User: A tyrosine sits among nonpolar side chains on a helix of my target, the sulfurtransferase complex subunit TusB from Photobacterium.

Target: MLHIFTRSPFQSQAFSDAAAIISKNDSILLIQDAVIAATVEKSPIFQFHDAGVKIYLLAEDIVARGLQGKLRVDVNVVDYKGFVGLTVDNEAQMKWA

Starting minibinder: SLMDEAKELFKEFVEKLRNGENYEEVLERVIEVLKKLFASGEMSKRDLADMFLEKLPSLSPEQQRELMEVYMRILAEISQ

Co-folded model of the target and the binder:
Amino acid sequence: MLHIFTRSPFQSQAFSDAAAIISKNDSILLIQDAVIAATVEKSPIFQFHDAGVKIYLLAEDIVARGLQGKLRVDVNVVDYKGFVGLTVDNEAQMKWA
Amino acid sequence: SLMDEAKELFKEFVEKLRNGENYEEVLERVIEVLKKLFASGEMSKRDLADMFLEKLPSLSPEQQRELMEVYMRILAEISQ
Repeated sequence: MLHIFTRSPFQSQAFSDAAAIISKNDSILLIQDAVIAATVEKSPIFQFHDAGVKIYLLAEDIVARGLQGKLRVDVNVVDYKGFVGLTVDNEAQMKWA
Repeated sequence: SLMDEAKELFKEFVEKLRNGENYEEVLERVIEVLKKLFASGEMSKRDLADMFLEKLPSLSPEQQRELMEVYMRILAEISQ
């Protein structure tokens, strides 16, 4: 399962809501304002990272927000090709707004 | 063919998006045809992905973001 997050952890409970559903075999893709989650201390995504969930982050949304060099988590950075590839490689996806 | 129709409608949709024109009517027609192609097995998710990836390099960053919002909408529509 690919879990796509679009909103900032400061503006949404989506990461907390997802904690009960996401398993270690799932993947997370952060796009739009959700990329902020990789730039803050004590981010809600650390629990998923620590559990071994693969976390991807859209480079275009980092650049759009001026967050280059601000990542605090070792995540997999992808471009739009990588984004689309994730949607193909996962039979199902869920979008968290 | 239905595939040819989808490609022509998708091209029209992208041109409207590129030009800042209202594309919702064309997009609804695109979605309708794509649903039929998915139901018949004539189109795969890979085919859809490739169709979108082909258009991305010609768009501005804001247009690319908008196109990817449409991509996610179509994925949701065909999964129903």

How do they meet?

Reply: All structures and outcomes here are computed, not measured in an assay. That tyrosine is Tyr80, on a target helix with Phe83, Val84, Thr87 and Val88. The binder's third and fourth helices cover these and reach neighbouring strands and loops.

User: Does mutating binder alanine 49 to glycine weaken binding?

Reply: No, it is predicted to bind better, and becomes the reference that later variants build on. In helix 3, alanine grazes target Val84 and Val88, glycine only Val84. Binder Leu53 gains target Tyr80 while binder Met68 leaves Val84, so removing the methyl may let the helices settle differently.

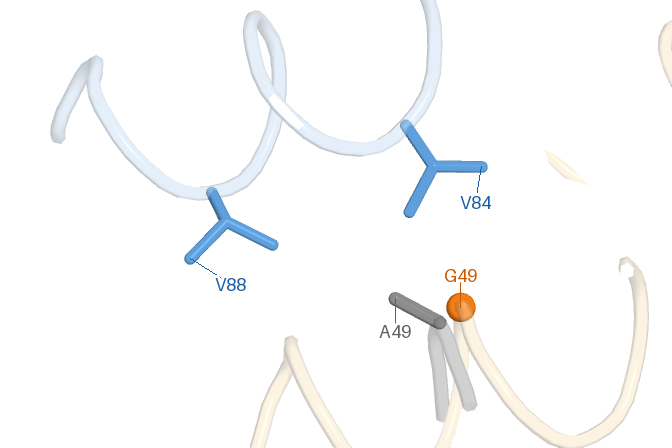
Alanine 49 to glycine near target Val84 and Val88, with the old side chain gray, the new orange and target residues blue. In every panel, a dashed line is a polar contact in that particular model; some don't hold up in repeat predictions, and the text doesn't count them.

User: Is tyrosine 71 to phenylalanine with alanine 76 to aspartate at least as good as the reference?

Reply: No, its predicted binding falls short. In helix 4, Phe71 still rests on target Val84 and Thr87 but lacks the hydroxyl that bonds to Thr87. Position 76 skims target Gln93 either way. The lost bond or added charge could be responsible.

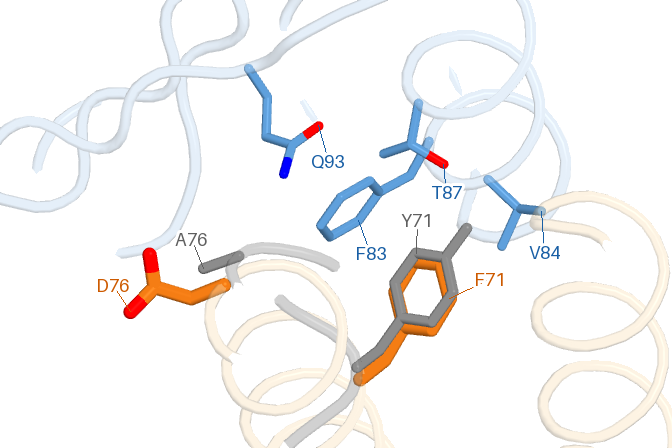
Tyrosine 71 to phenylalanine and alanine 76 to aspartate, near target Val84, Thr87 and Gln93.

User: What is expected from glutamine 64 to glutamate with tyrosine 71 to glutamate?

Reply: Probably greatly diminished binding. Glu71 hydrogen-bonds to target Thr87 but loses the ring's packing there and on Val84, while Glu64 hardly reaches target Tyr80. A hydrogen bond apparently cannot replace nonpolar coverage.

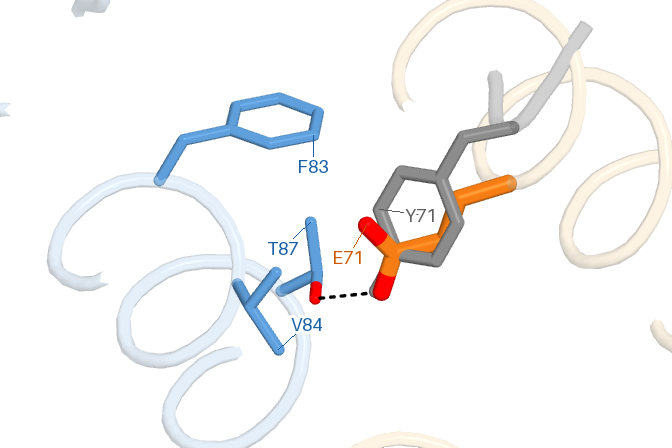
Tyrosine 71 to glutamate, near target Phe83, Val84 and Thr87.

User: Is binding worse after lysine 45 to glycine with glutamine 64 to phenylalanine?

Reply: Yes, it is predicted to be worse. Glycine removes helix 3's hydrogen bonds to the target backbone at Thr87 and Asn90, a plausible cost. Phe64 lies against target Tyr80, as glutamine does.

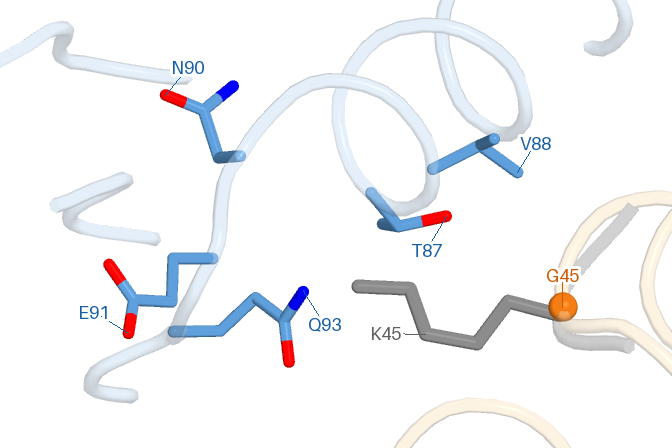
Lysine 45 to glycine, near target Thr87, Val88 and Asn90.

User: Does glutamate 69 to aspartate clear the bar the reference sets?

Reply: No, it is predicted to fall short. The shorter acid keeps the hydrogen bond to target Gln32 but loses the salt bridge to target Lys95, probably for lack of reach. Binder Arg65 newly pairs with target Asp61, apparently without compensating.

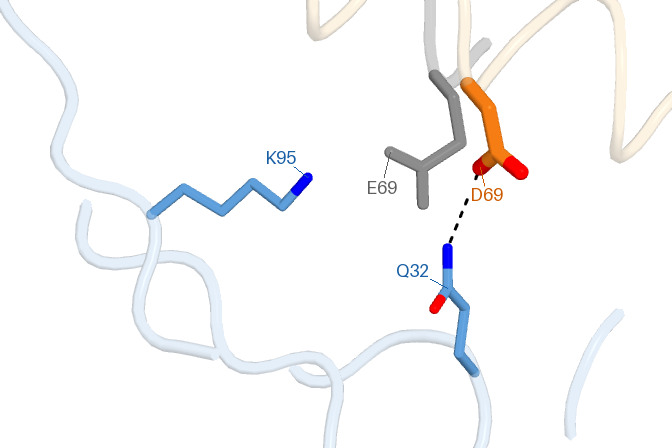
Glutamate 69 to aspartate, near target Gln32 and Lys95.

User: What should arginine 65 to tyrosine with leucine 75 to serine do?

Reply: Probably weaken binding greatly. Position 65 stays against target Gln32. Ser75 trades leucine's packing on target Thr87 and Gln93 for a hydrogen bond to Gln93, likely burying less surface.

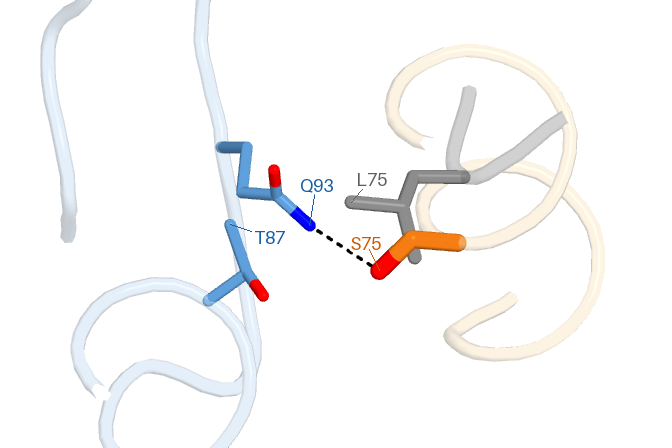
Leucine 75 to serine, near target Thr87 and Gln93.

User: Does leucine 75 to phenylalanine make a worse binder?

Reply: Yes, modelled binding is worse. The ring meets the same target residues, but binder Lys45 loses its backbone bonds and binder Glu69 its bond to target Gln32. The bulk may shift the binder.

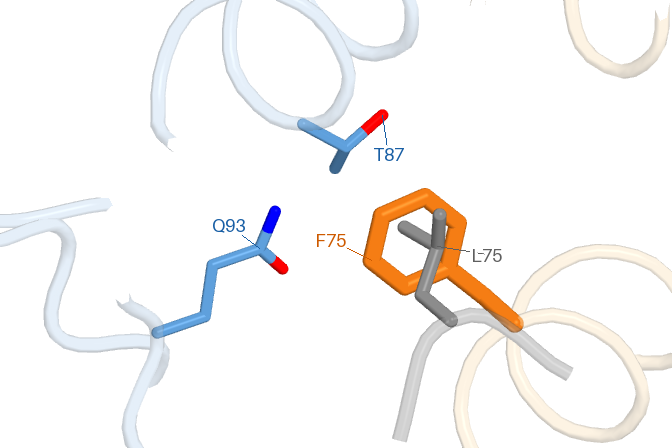
Leucine 75 to phenylalanine, near target Thr87 and Gln93.

User: Does methionine 72 to valine with leucine 75 to glutamine at least match the reference?

Reply: No, it is expected to fall short. Val72 keeps target Ile31, Phe83 and Lys95 but loses Ile4, and polar Gln75 only brushes target Thr87 and Gln93. Binder Lys45 switches its backbone bonding to target Glu91. Either mutation could loosen the fit.

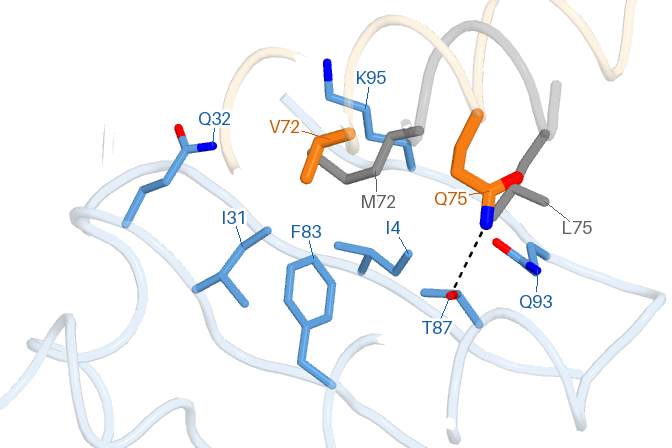
Methionine 72 to valine and leucine 75 to glutamine, near target Ile4, Phe83, Thr87 and Gln93.

User: What is the outlook for leucine 53 to valine with glutamate 69 to threonine?

Reply: Probably diminished binding. Val53 retains target Lys81 and Val84 but loses Tyr80, while Thr69 gives up both of glutamate's polar links and finds no lasting partner. Both may be too short.

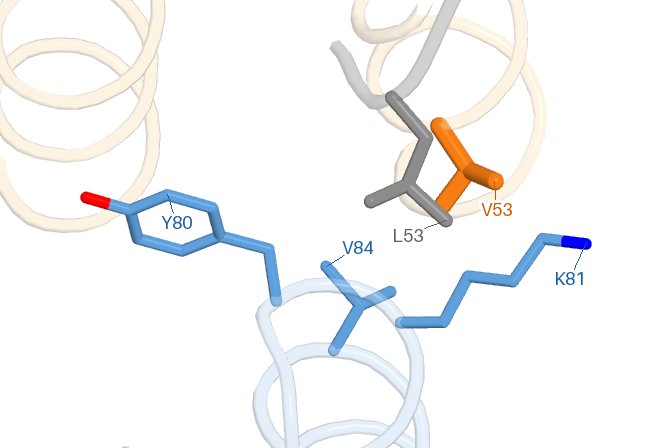
Leucine 53 to valine, near target Tyr80, Lys81 and Val84.

User: Is methionine 68 to leucine with glutamate 69 to aspartate worse than the reference?

Reply: Yes, far worse in the prediction. Leu68 keeps methionine's partners, target Tyr80 and Phe83, but binder Leu53 and Leu56 leave Tyr80. Asp69 loses both salt bridge and hydrogen bond. Branching at 68 may compound the shorter acid's cost.

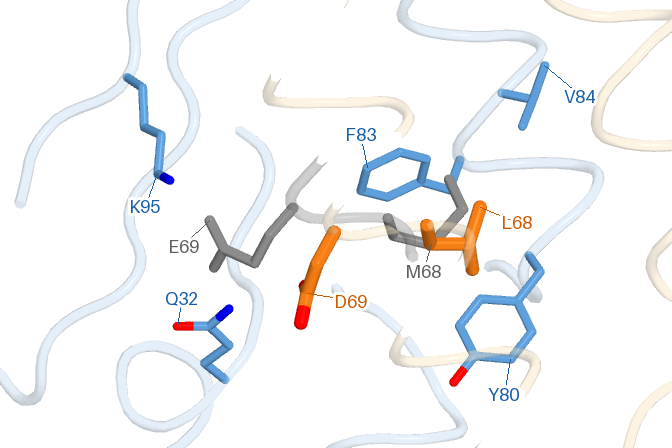
Methionine 68 to leucine and glutamate 69 to aspartate, near target Gln32, Tyr80, Phe83 and Lys95.

User: Does methionine 68 to tyrosine measure up to the reference?

Reply: No, computed binding falls short. Tyr68 keeps target Tyr80 and Phe83, adds Leu58 and hydrogen-bonds to Asp61. However, binder Lys45 loses its backbone bonds and its contact with target Val88, suggesting that accommodating the ring has distant costs.

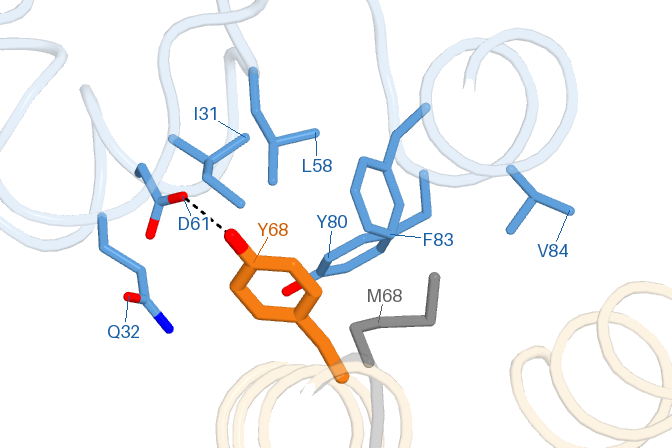
Methionine 68 to tyrosine, near target Leu58, Asp61, Tyr80 and Phe83.

User: What is expected of glutamate 69 to phenylalanine?

Reply: Probably weaker binding. The ring lies against target Thr6 and Gln32, which seems a poor exchange for glutamate's hydrogen bond and salt bridge.

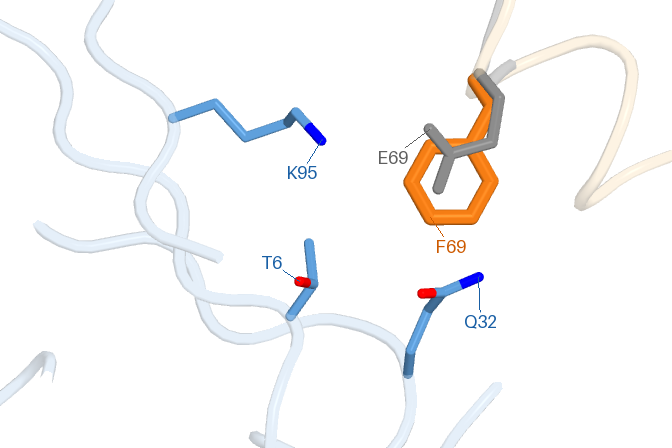
Glutamate 69 to phenylalanine, near target Thr6, Gln32 and Lys95.

User: Does binding suffer with lysine 45 to leucine and glutamate 69 to leucine?

Reply: Yes, it is predicted to. Leu45 rests on target Glu91, and Leu69 scarcely meets target Gln32. Neither side chain can form the original polar bonds, which likely explains the decline.

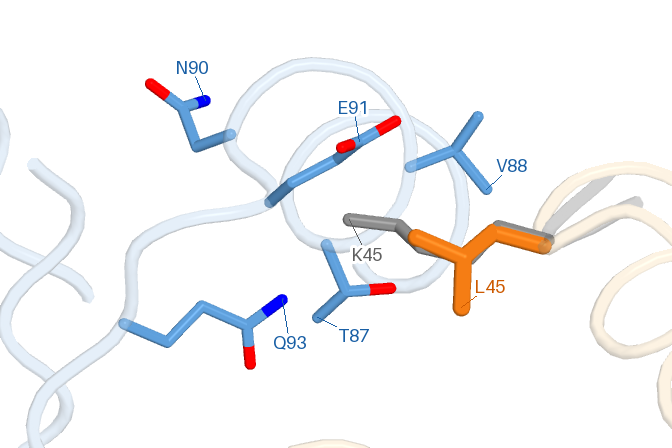
Lysine 45 to leucine, near target Thr87, Asn90 and Glu91.

User: Is a variant with methionine 68 to phenylalanine and leucine 75 to aspartate at least the reference's equal?

Reply: No, it is modelled as weaker. Phe68 adds target Val84 to methionine's contacts, but Asp75 swaps packing for a hydrogen bond to target Gln93, and binder Lys45 loses its backbone bonds. The mutations' effects cannot be separated.

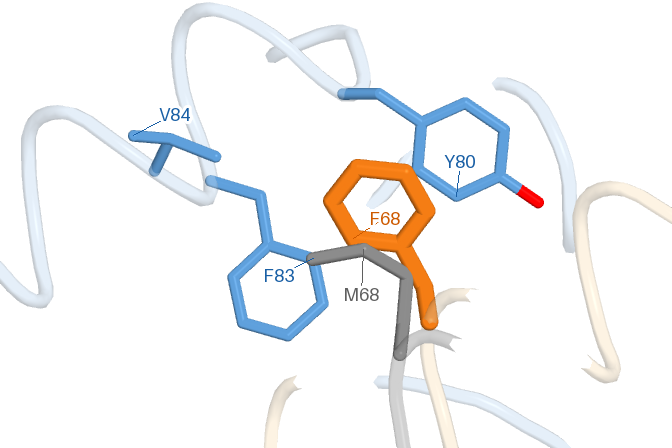
Methionine 68 to phenylalanine, near target Tyr80, Phe83 and Val84.

User: What should follow from arginine 65 to threonine with methionine 72 to leucine?

Reply: Probably improved binding, and this variant becomes the reference. Thr65, like arginine, contacts target Gln32. Leu72 keeps target Ile4 and Phe83 but drops Ile31 and Lys95, while binder Tyr71 gains Phe83. The fit there may be snugger, though the contacts don't clearly explain the gain or assign it to either mutation.

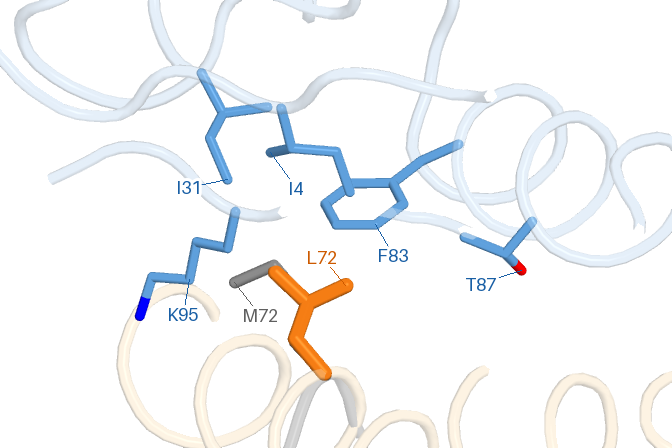
Methionine 72 to leucine, near target Ile4, Ile31 and Phe83.

User: On this reference, does glutamate 69 to aspartate worsen binding?

Reply: No, predicted binding is about the same, and the reference keeps Glu69. Here aspartate holds both the hydrogen bond to target Gln32 and the salt bridge to Lys95. Its altered neighbours may let it reach.

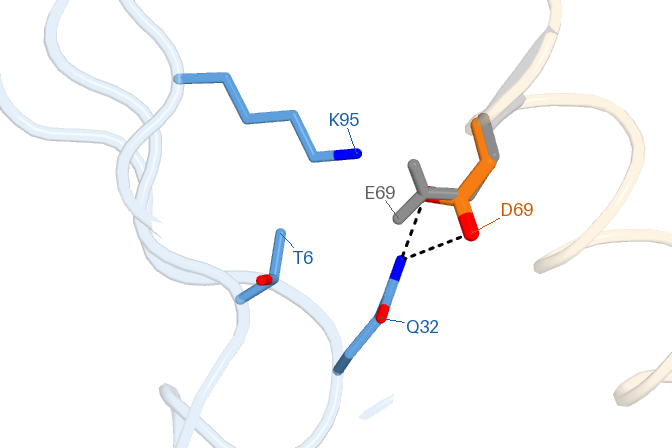
Glutamate 69 to aspartate, near target Thr6, Gln32 and Lys95.

User: Which design is best overall?

Reply: The one combining alanine 49 to glycine, arginine 65 to threonine and methionine 72 to leucine. It is predicted to bind far better than the start, with a confidently modelled interface.

Final sequence: SLMDEAKELFKEFVEKLRNGENYEEVLERVIEVLKKLFASGEMSKRDLGDMFLEKLPSLSPEQQTELMEVYLRILAEISQ

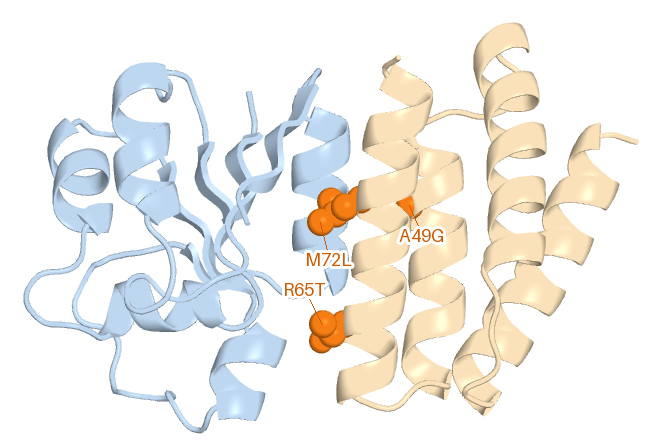
The final complex, with the target pale blue, the binder pale orange and side chains that differ from the start as orange spheres.

User: What does this target want from a binder?

Reply: The predictions favor a nonpolar core of moderately sized side chains. Binder Leu53, Leu56 and Met68 surround target Tyr80, binder Leu72 covers target Ile4 and Phe83, and binder Leu75 lies on target Thr87 and Gln93. Binder Tyr71 offers both a packing ring and a hydroxyl for Thr87. Glycine is favored at 49, as is Thr65 paired with Leu72.

They also favor polar anchors: binder Lys45 for the target backbone at Thr87 and Asn90, and an acid at 69 that reaches target Gln32 and Lys95. The mutations at binder positions 45, 53, 71 and 72 all come in pairs, so those preferences are less certain, and Leu56 is untested.

The predictions argue against aromatic rings at 68 or 75, polar residues at 75, glutamate at 71 and uncharged residues at 69, and against contacts gained at the expense of either anchor.